# Mutating a nanobody against a DUF302 domain protein

The target was a DUF302 domain-containing protein from Burkholderiaceae, and the site was a largely helical surface with adjoining loops. The structures and binding changes described here were predicted by computation, not observed in experiments.

Target sequence: MTAQAQNTPHPARTQSLPSRHDFATTVARLKDALASRGLTLFADIDQSAAAEQAGTSLRPTRLFLFGNPKGGTPAMQANPHAAIELPLRAVVWEDDRGATHIDYQDAAGVLSGEYGLQPALVAPLATIRTLLEGVAGNA

Starting nanobody: QVQLQESGGGLVQAGGSLRLSCAVSGISVSIAFMYWYRQAPGKQRELVAIIVDSGETAYADSAKGRFTISRDNTKNTVYLQMDNLKPEDTAVYYCNADLLGKDYWGQGTQVTVSS

This is the structural model for those sequences.
């Protein structure tokens, strides 16, 4: 593990997985896994390309918004303010040693803990962890 | 082949009770997220209750305090106990299973609550 990746803070809301694959392969595997599970990819935001266009630089960093309305709609029906936390999101990024990571939001924990939603109502949103572990090559 | 078969619907007077059953084959109810939905004529299907793989439950506001979802892993069956029924509970009730993003639906059972 690099010292920078190990010491960089992230909030409890964010989970981070090391990938066994390089950046490009991790991105391709993520898109394939989403399609295989019938999940809609709503956005693929290349933050590195955006930085270049703004006259600065960022190591490879891609933000994905994805989901299934069946999983998120009950949460938004129960508390409309929850809509700001959805759809699900994940970031594939490369550290200063060239290792690739997947960060994703603990949406079920955020919605139950911060929006007062019944844990079982939002528990289906937590299943994304297993999908992302497979993308990373760990499962 | 995954199959979900609902039963237990019927006609009941307001204030009465019914227990719906969903017999499942092809997958285990203990590893899937199991749902009850309902659809009244001319309306969209709406969530009623969830029981997740851990056994925890949740309910739509319209069902809280009156309906109880449960399962029997030995019989591979999910139940919906409906108490204090109201005419607005009249609908076709559907069992649904979600296993790893794949949805499976039953055919539905009619519940009619007379005033």

Numbering ran sequentially along each chain, without an antibody scheme. Initially, binder Phe33 in CDR1 rested on target Ala123, Pro124 and Thr127, while CDR2 covered target Gln118, Ala120 and Leu121. Binder Tyr37, Asn96 and Asp103 gathered around target Lys70.

## 1. Tyr35Trp + Leu100Ile

I'd call this candidate neutral for predicted binding, so the starting sequence remained the working design. In CDR1, Tyr35 had only grazed target Lys70 and Pro124, whereas tryptophan lay against both and reached Pro74. In CDR3, Ile100 made firmer contact with target Arg37. The added contacts brought no clear benefit.

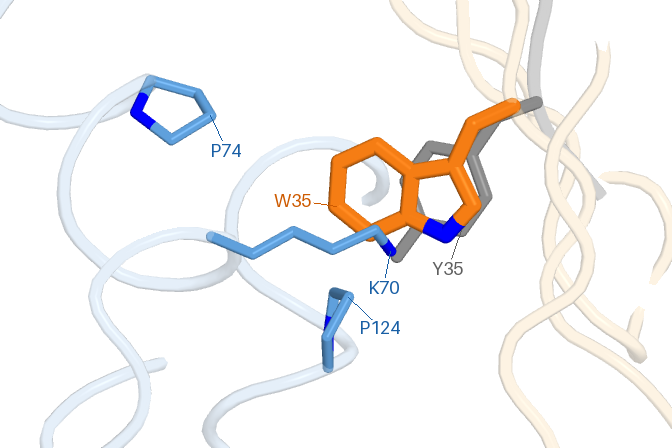
Tyr35Trp beside target Lys70, Pro74 and Pro124, with the old side chain gray, the new one orange and target residues blue. Throughout, dashed lines are the polar contacts of just the one model drawn; a bond that most other predictions lack is treated as absent in the text.

## 2. Asp98Glu + Leu100Val

This CDR3 pair was classed as affinity-enhancing in the predictions and became the working design. Asp98 had hardly reached target Lys70, but glutamate, one methylene longer, formed a salt bridge with it. Position 100 still only brushed target Arg37. The bridge seemed the likelier cause, although neither mutation was tested alone.

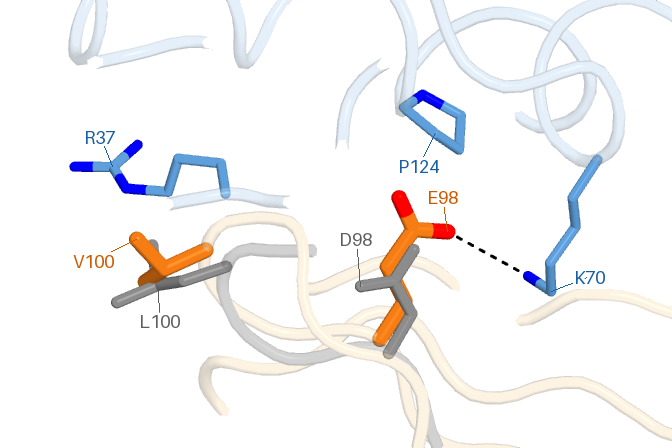
Asp98Glu + Leu100Val with target Arg37, Lys70 and Pro124.

## 3. Ile50Asn + Ala58Ile

The modelled interaction suffered badly, and the candidate was dropped. These CDR2 residues had covered target Pro124 (Ile50) and Gln118, Ala120 and Leu121 (Ala58). The variant could not be placed reliably. A polar amide may have suited the proline ring poorly, or isoleucine may have crowded the alanine's space.

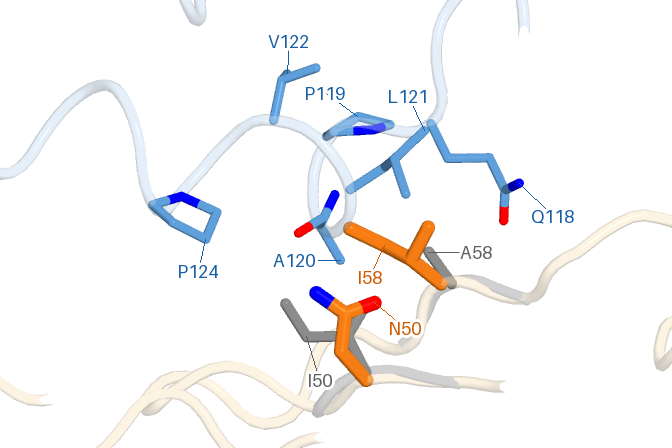
Ile50Asn + Ala58Ile laid onto the earlier pose, near target Gln118, Ala120, Leu121 and Pro124.

## 4. Tyr35Lys + Tyr59His

Relative to the working design, this pair was predicted to be strongly detrimental and was discarded. No dependable binding geometry emerged. Tyr35 had sat near target Lys70, so lysine there may have brought like charges together. Tyr59 in CDR2 had made a backbone hydrogen bond to target Gln118, which histidine could have disturbed indirectly.

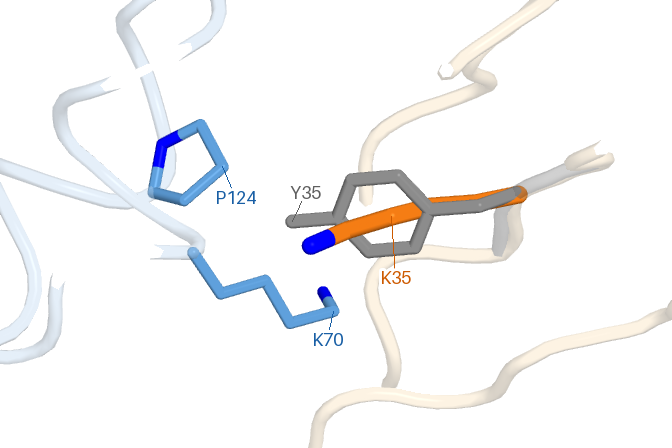
Tyr35Lys superimposed on the earlier pose, beside target Lys70 and Pro124.

## 5. Tyr35Trp + Gly101Phe

Predicted affinity increased, and both mutations were kept. Gly101 in CDR3 had merely skimmed target Arg37, while phenylalanine reached a largely hydrophobic target patch of Leu39, Leu88, Leu125, Thr127, Ile128 and Leu131. Trp35 settled against target Lys70 and Pro124.

Binder Val100 also gained a backbone hydrogen bond to target Arg37 and contacts with Thr127 and Thr130, while binder Asn96 lost its hydrogen bond to target Lys70. Burying the phenyl ring plausibly helped, but its effect was not separated from the tryptophan's.

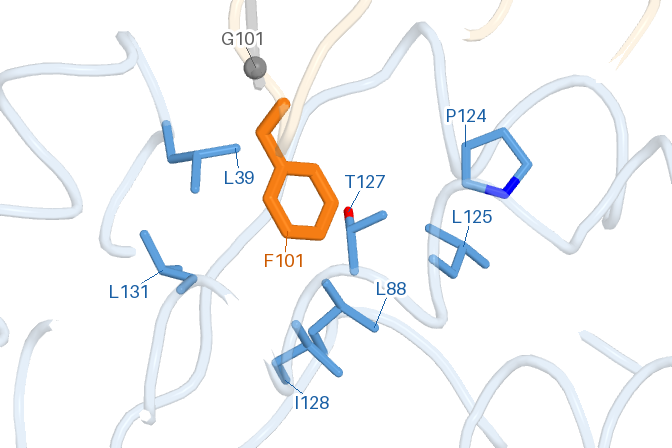
Gly101Phe among target Leu39, Leu88, Leu125, Thr127, Ile128 and Leu131.

## 6. Trp35Leu + Asp103Trp

I'd call this one a heavy loser for predicted binding, and it was not kept. It removed both the Trp35 ring and the CDR3 carboxylate that had formed a salt bridge with target Lys70. The resulting complex was too uncertain to interpret, but losing two partners of that lysine could have been costly.

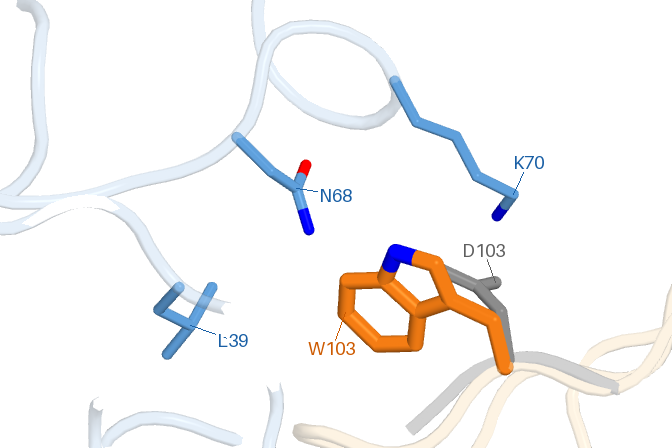
Asp103Trp laid onto the earlier pose, with target Leu39, Asn68 and Lys70.

## 7. Val52Leu + Leu99Asp

The predictions classed this pair as sharply affinity-reducing, so the working design stood. Val52 in CDR2 had rested on target Ala120, and Leu99 in CDR3 had scarcely met target Arg37. Without a trustworthy structure for the variant, crowding at position 52 or an altered CDR3 shape remained guesses.

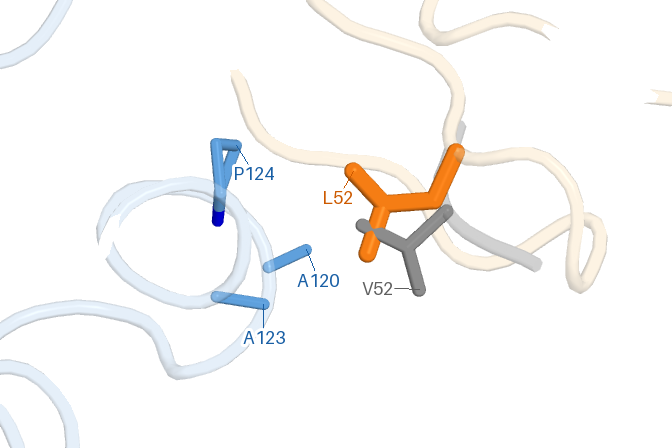
Val52Leu near target Ala120, Ala123 and Pro124.

## 8. Val52Ala

The computed interaction benefited, and Ala52 was carried forward. Alanine touched target Ala120 just as valine had, so the contacts did not explain the gain. Perhaps a lone methyl group fitted more comfortably against the helix.

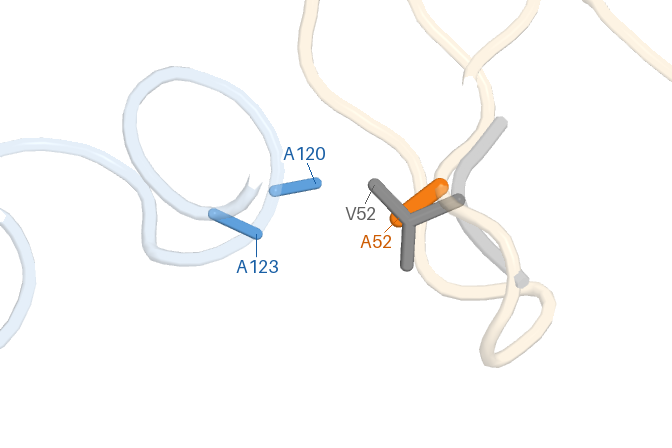
Val52Ala beside target Ala120 and Ala123.

## 9. Phe33Ile + Val100Pro

This pair was expected to be very harmful to binding and was rejected. Phe33 had spanned target Ala123, Pro124 and Thr127, while Val100 had engaged target Arg37, Thr127, Thr130 and Leu131. No convincing complex was found. Proline lacks an amide hydrogen and restricts the backbone, so it may have disrupted the hydrogen bond to Arg37. Losing the aromatic ring could also have mattered.

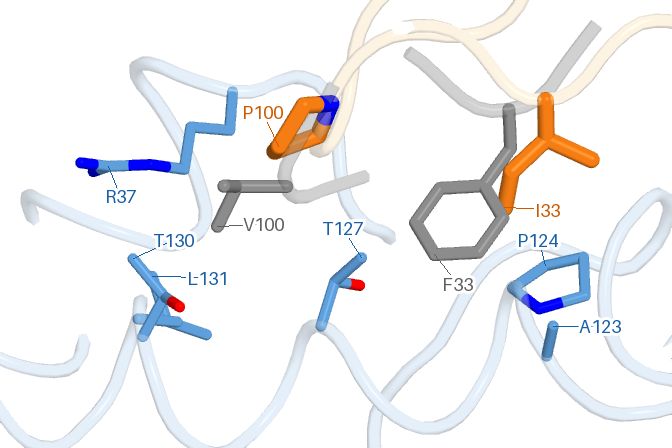
Phe33Ile + Val100Pro with target Arg37, Ala123, Pro124, Thr127, Thr130 and Leu131.

## 10. Ile50Leu + Tyr59Leu

Modelled affinity decreased, and neither mutation was retained. Leu50 stayed on target Pro124 but traded Ala120 for Leu121, and Leu59 lost the backbone hydrogen bond to target Gln118. Binder Ala52 and Ala58 also shed contacts, suggesting that CDR2 as a whole sat less snugly.

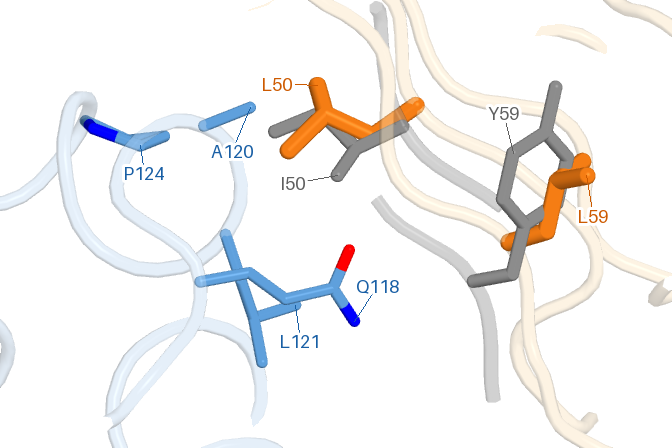
Ile50Leu + Tyr59Leu beside target Gln118, Ala120, Leu121 and Pro124.

## 11. Trp35Tyr + Val100Asp

I'd call this candidate a loser for computed binding, and it was set aside. Asp100 gained a salt bridge with target Arg37 but gave up the backbone hydrogen bond and the contacts with target Thr127, Thr130 and Leu131. Tyr35 only grazed target Pro124, and binder Phe33, Ala52 and Phe101 each lost some packing. The charge pair apparently could not compensate.

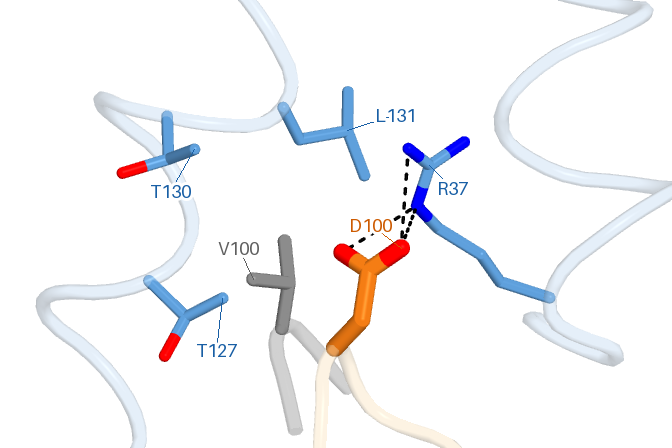
Val100Asp with target Arg37, Thr127, Thr130 and Leu131.

## 12. Phe33Leu

This mutant was classed as strongly affinity-reducing in the model and was dropped. Leucine kept target Ala123 and Pro124 but no longer reached Thr127. Further away, binder Tyr59 lost its hydrogen bond to target Gln118, and binder Phe101 left target Leu125. This single mutation suggested that hydrophobicity alone was insufficient and that the ring helped seat the whole nanobody.

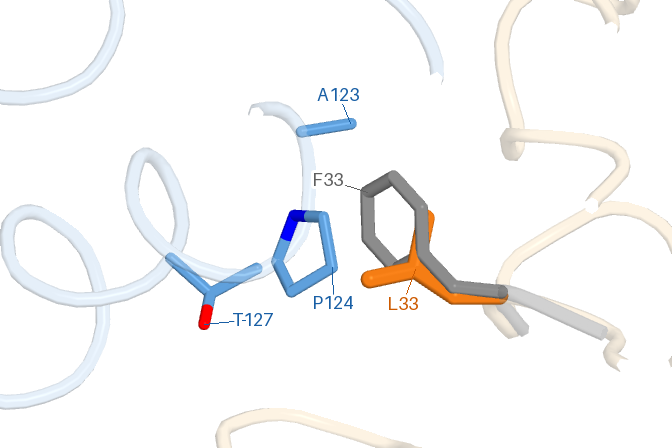
Phe33Leu beside target Ala123, Pro124 and Thr127.

## 13. Phe33Tyr + Ala52Ser

The predicted interaction suffered, leaving the working design unchanged. Tyr33 preserved the phenylalanine's contacts, but Ser52 had no lasting hold on target Ala120. Each mutation added a hydroxyl near a mostly nonpolar surface, so either could have carried a cost for shedding water.

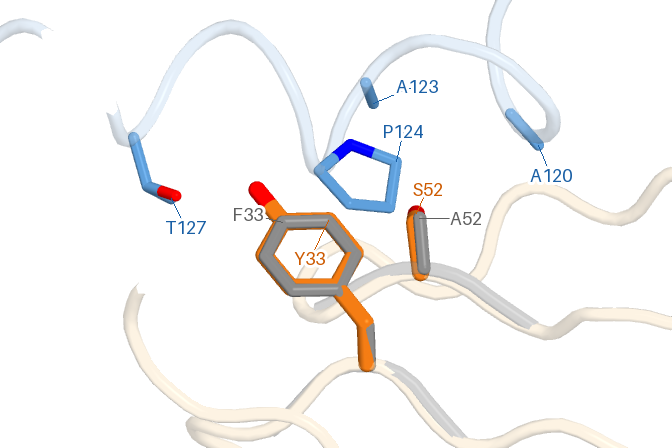
Phe33Tyr + Ala52Ser with target Ala120, Ala123, Pro124 and Thr127.

## 14. Val100Asp + Phe101Asp

These mutations were predicted to be detrimental to binding and were not adopted. Asp100 held on to target Arg37, and Asp101 formed a salt bridge with it, but of the target's hydrophobic patch the pair contacted only Leu39. Again, a salt bridge seemed a poor exchange for buried nonpolar surface.

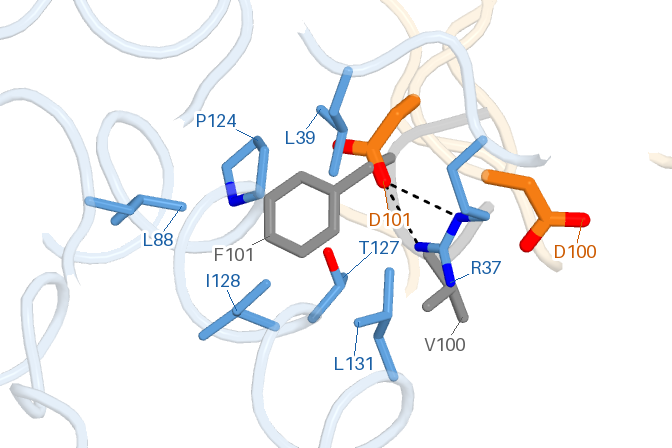
Val100Asp + Phe101Asp near target Arg37, Leu39, Leu88, Ile128 and Leu131.

## 15. Leu99Ile + Val100Ile

Computed affinity rose, and this became the working design. Position 99 went from brushing target Arg37 to making a backbone hydrogen bond with it. Ile100 kept all the valine's contacts, and binder Asn96 regained its hydrogen bond to target Lys70. Beta-branching at 99 may have steadied the loop, or the extra carbon at 100 may have improved the fit.

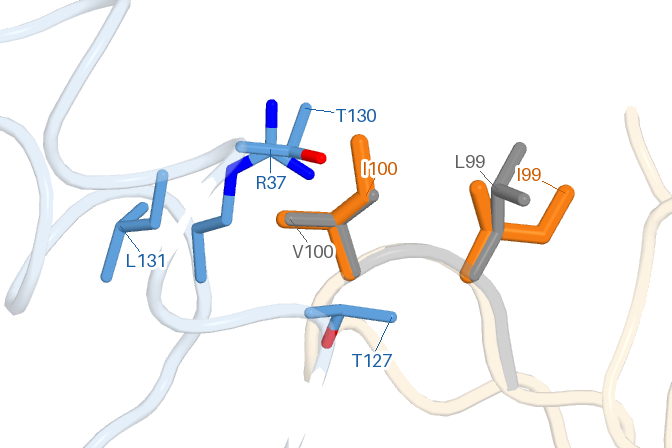
Leu99Ile + Val100Ile with target Arg37, Thr127, Thr130 and Leu131.

## 16. Phe33Ala + Phe101Asp

I'd call this pair a big loser in the binding predictions, and it was discarded. It stripped one aromatic ring from the target helix around Pro124 and replaced the other, on the hydrophobic patch, with a charge. The nanobody found no reliable placement, consistent with losing two anchors.

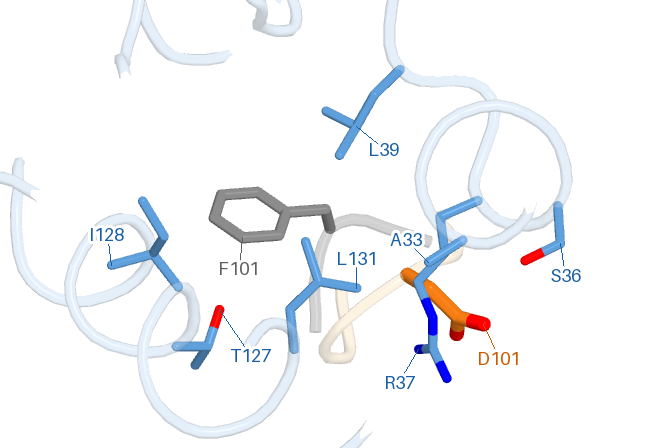
Phe101Asp overlaid on the earlier pose, near target Arg37, Leu39, Thr127, Ile128 and Leu131.

## 17. Thr57Ser + Ala58Leu

This CDR2 pair came out as severely affinity-reducing in the model and was rejected. Ser57 lost the threonine's faint contacts with target Gln118 and Ala120, while Leu58 kept target Gln118 and Leu121 but lost Ala120. Binder Trp35, Tyr37 and Ile50 also lost interactions, so the bulkier leucine may have wedged the surfaces apart.

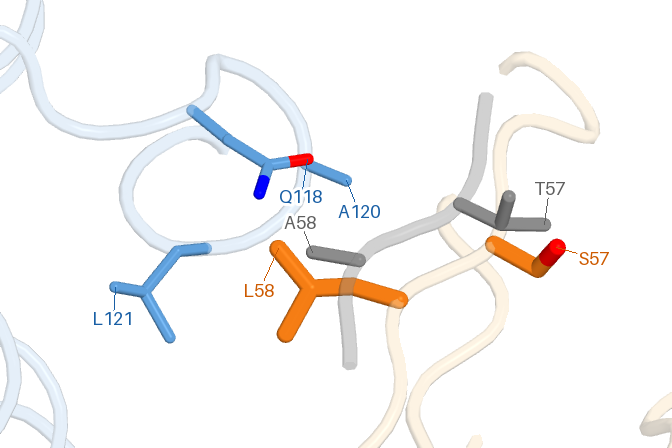
Thr57Ser + Ala58Leu beside target Gln118, Ala120 and Leu121.

## The final design and what the target favored

Candidate 15 was the best overall, carrying Tyr35Trp + Val52Ala + Asp98Glu + Leu99Ile + Leu100Ile + Gly101Phe. It was predicted to bind far better than the starting nanobody, with a confidently modelled interface.

Final sequence: QVQLQESGGGLVQAGGSLRLSCAVSGISVSIAFMWWYRQAPGKQRELVAIIADSGETAYADSAKGRFTISRDNTKNTVYLQMDNLKPEDTAVYYCNAEIIFKDYWGQGTQVTVSS

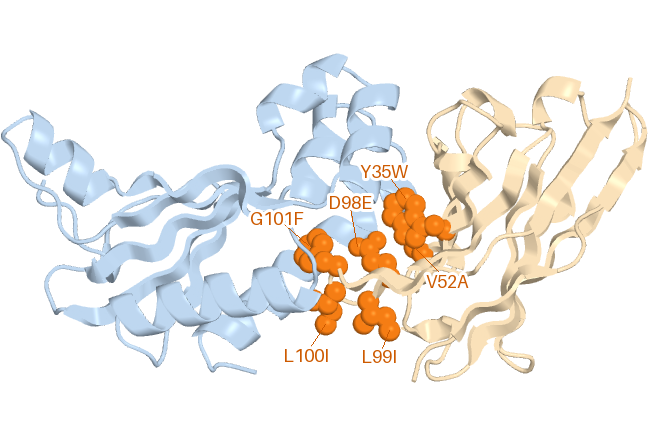
The final complex, with the target pale blue, the binder pale orange and side chains that differ from the start as orange spheres.

The predictions favored two aromatic anchors on the binder: Phe33 across target Ala123, Pro124 and Thr127, and Phe101 on the leucine-rich patch. Trp35 added contact with target Pro124, while isoleucines at binder positions 99 and 100 held target Arg37 through backbone hydrogen bonds. Negative charge suited the surroundings of target Lys70, where binder Glu98 and Asp103 formed salt bridges, supported by Tyr37 and Asn96. CDR2 did best with Ile50, small alanines at 52 and 58, and the Tyr59 backbone bond to target Gln118.

The predictions argued against replacing Phe33. With less certainty, because those mutations came in pairs, they also disfavored bulky side chains at binder positions 52 and 58, polar ones at 50 and 52, lysine at 35, proline at 100, and aspartate at 99 through 101, even where it could pair with target Arg37.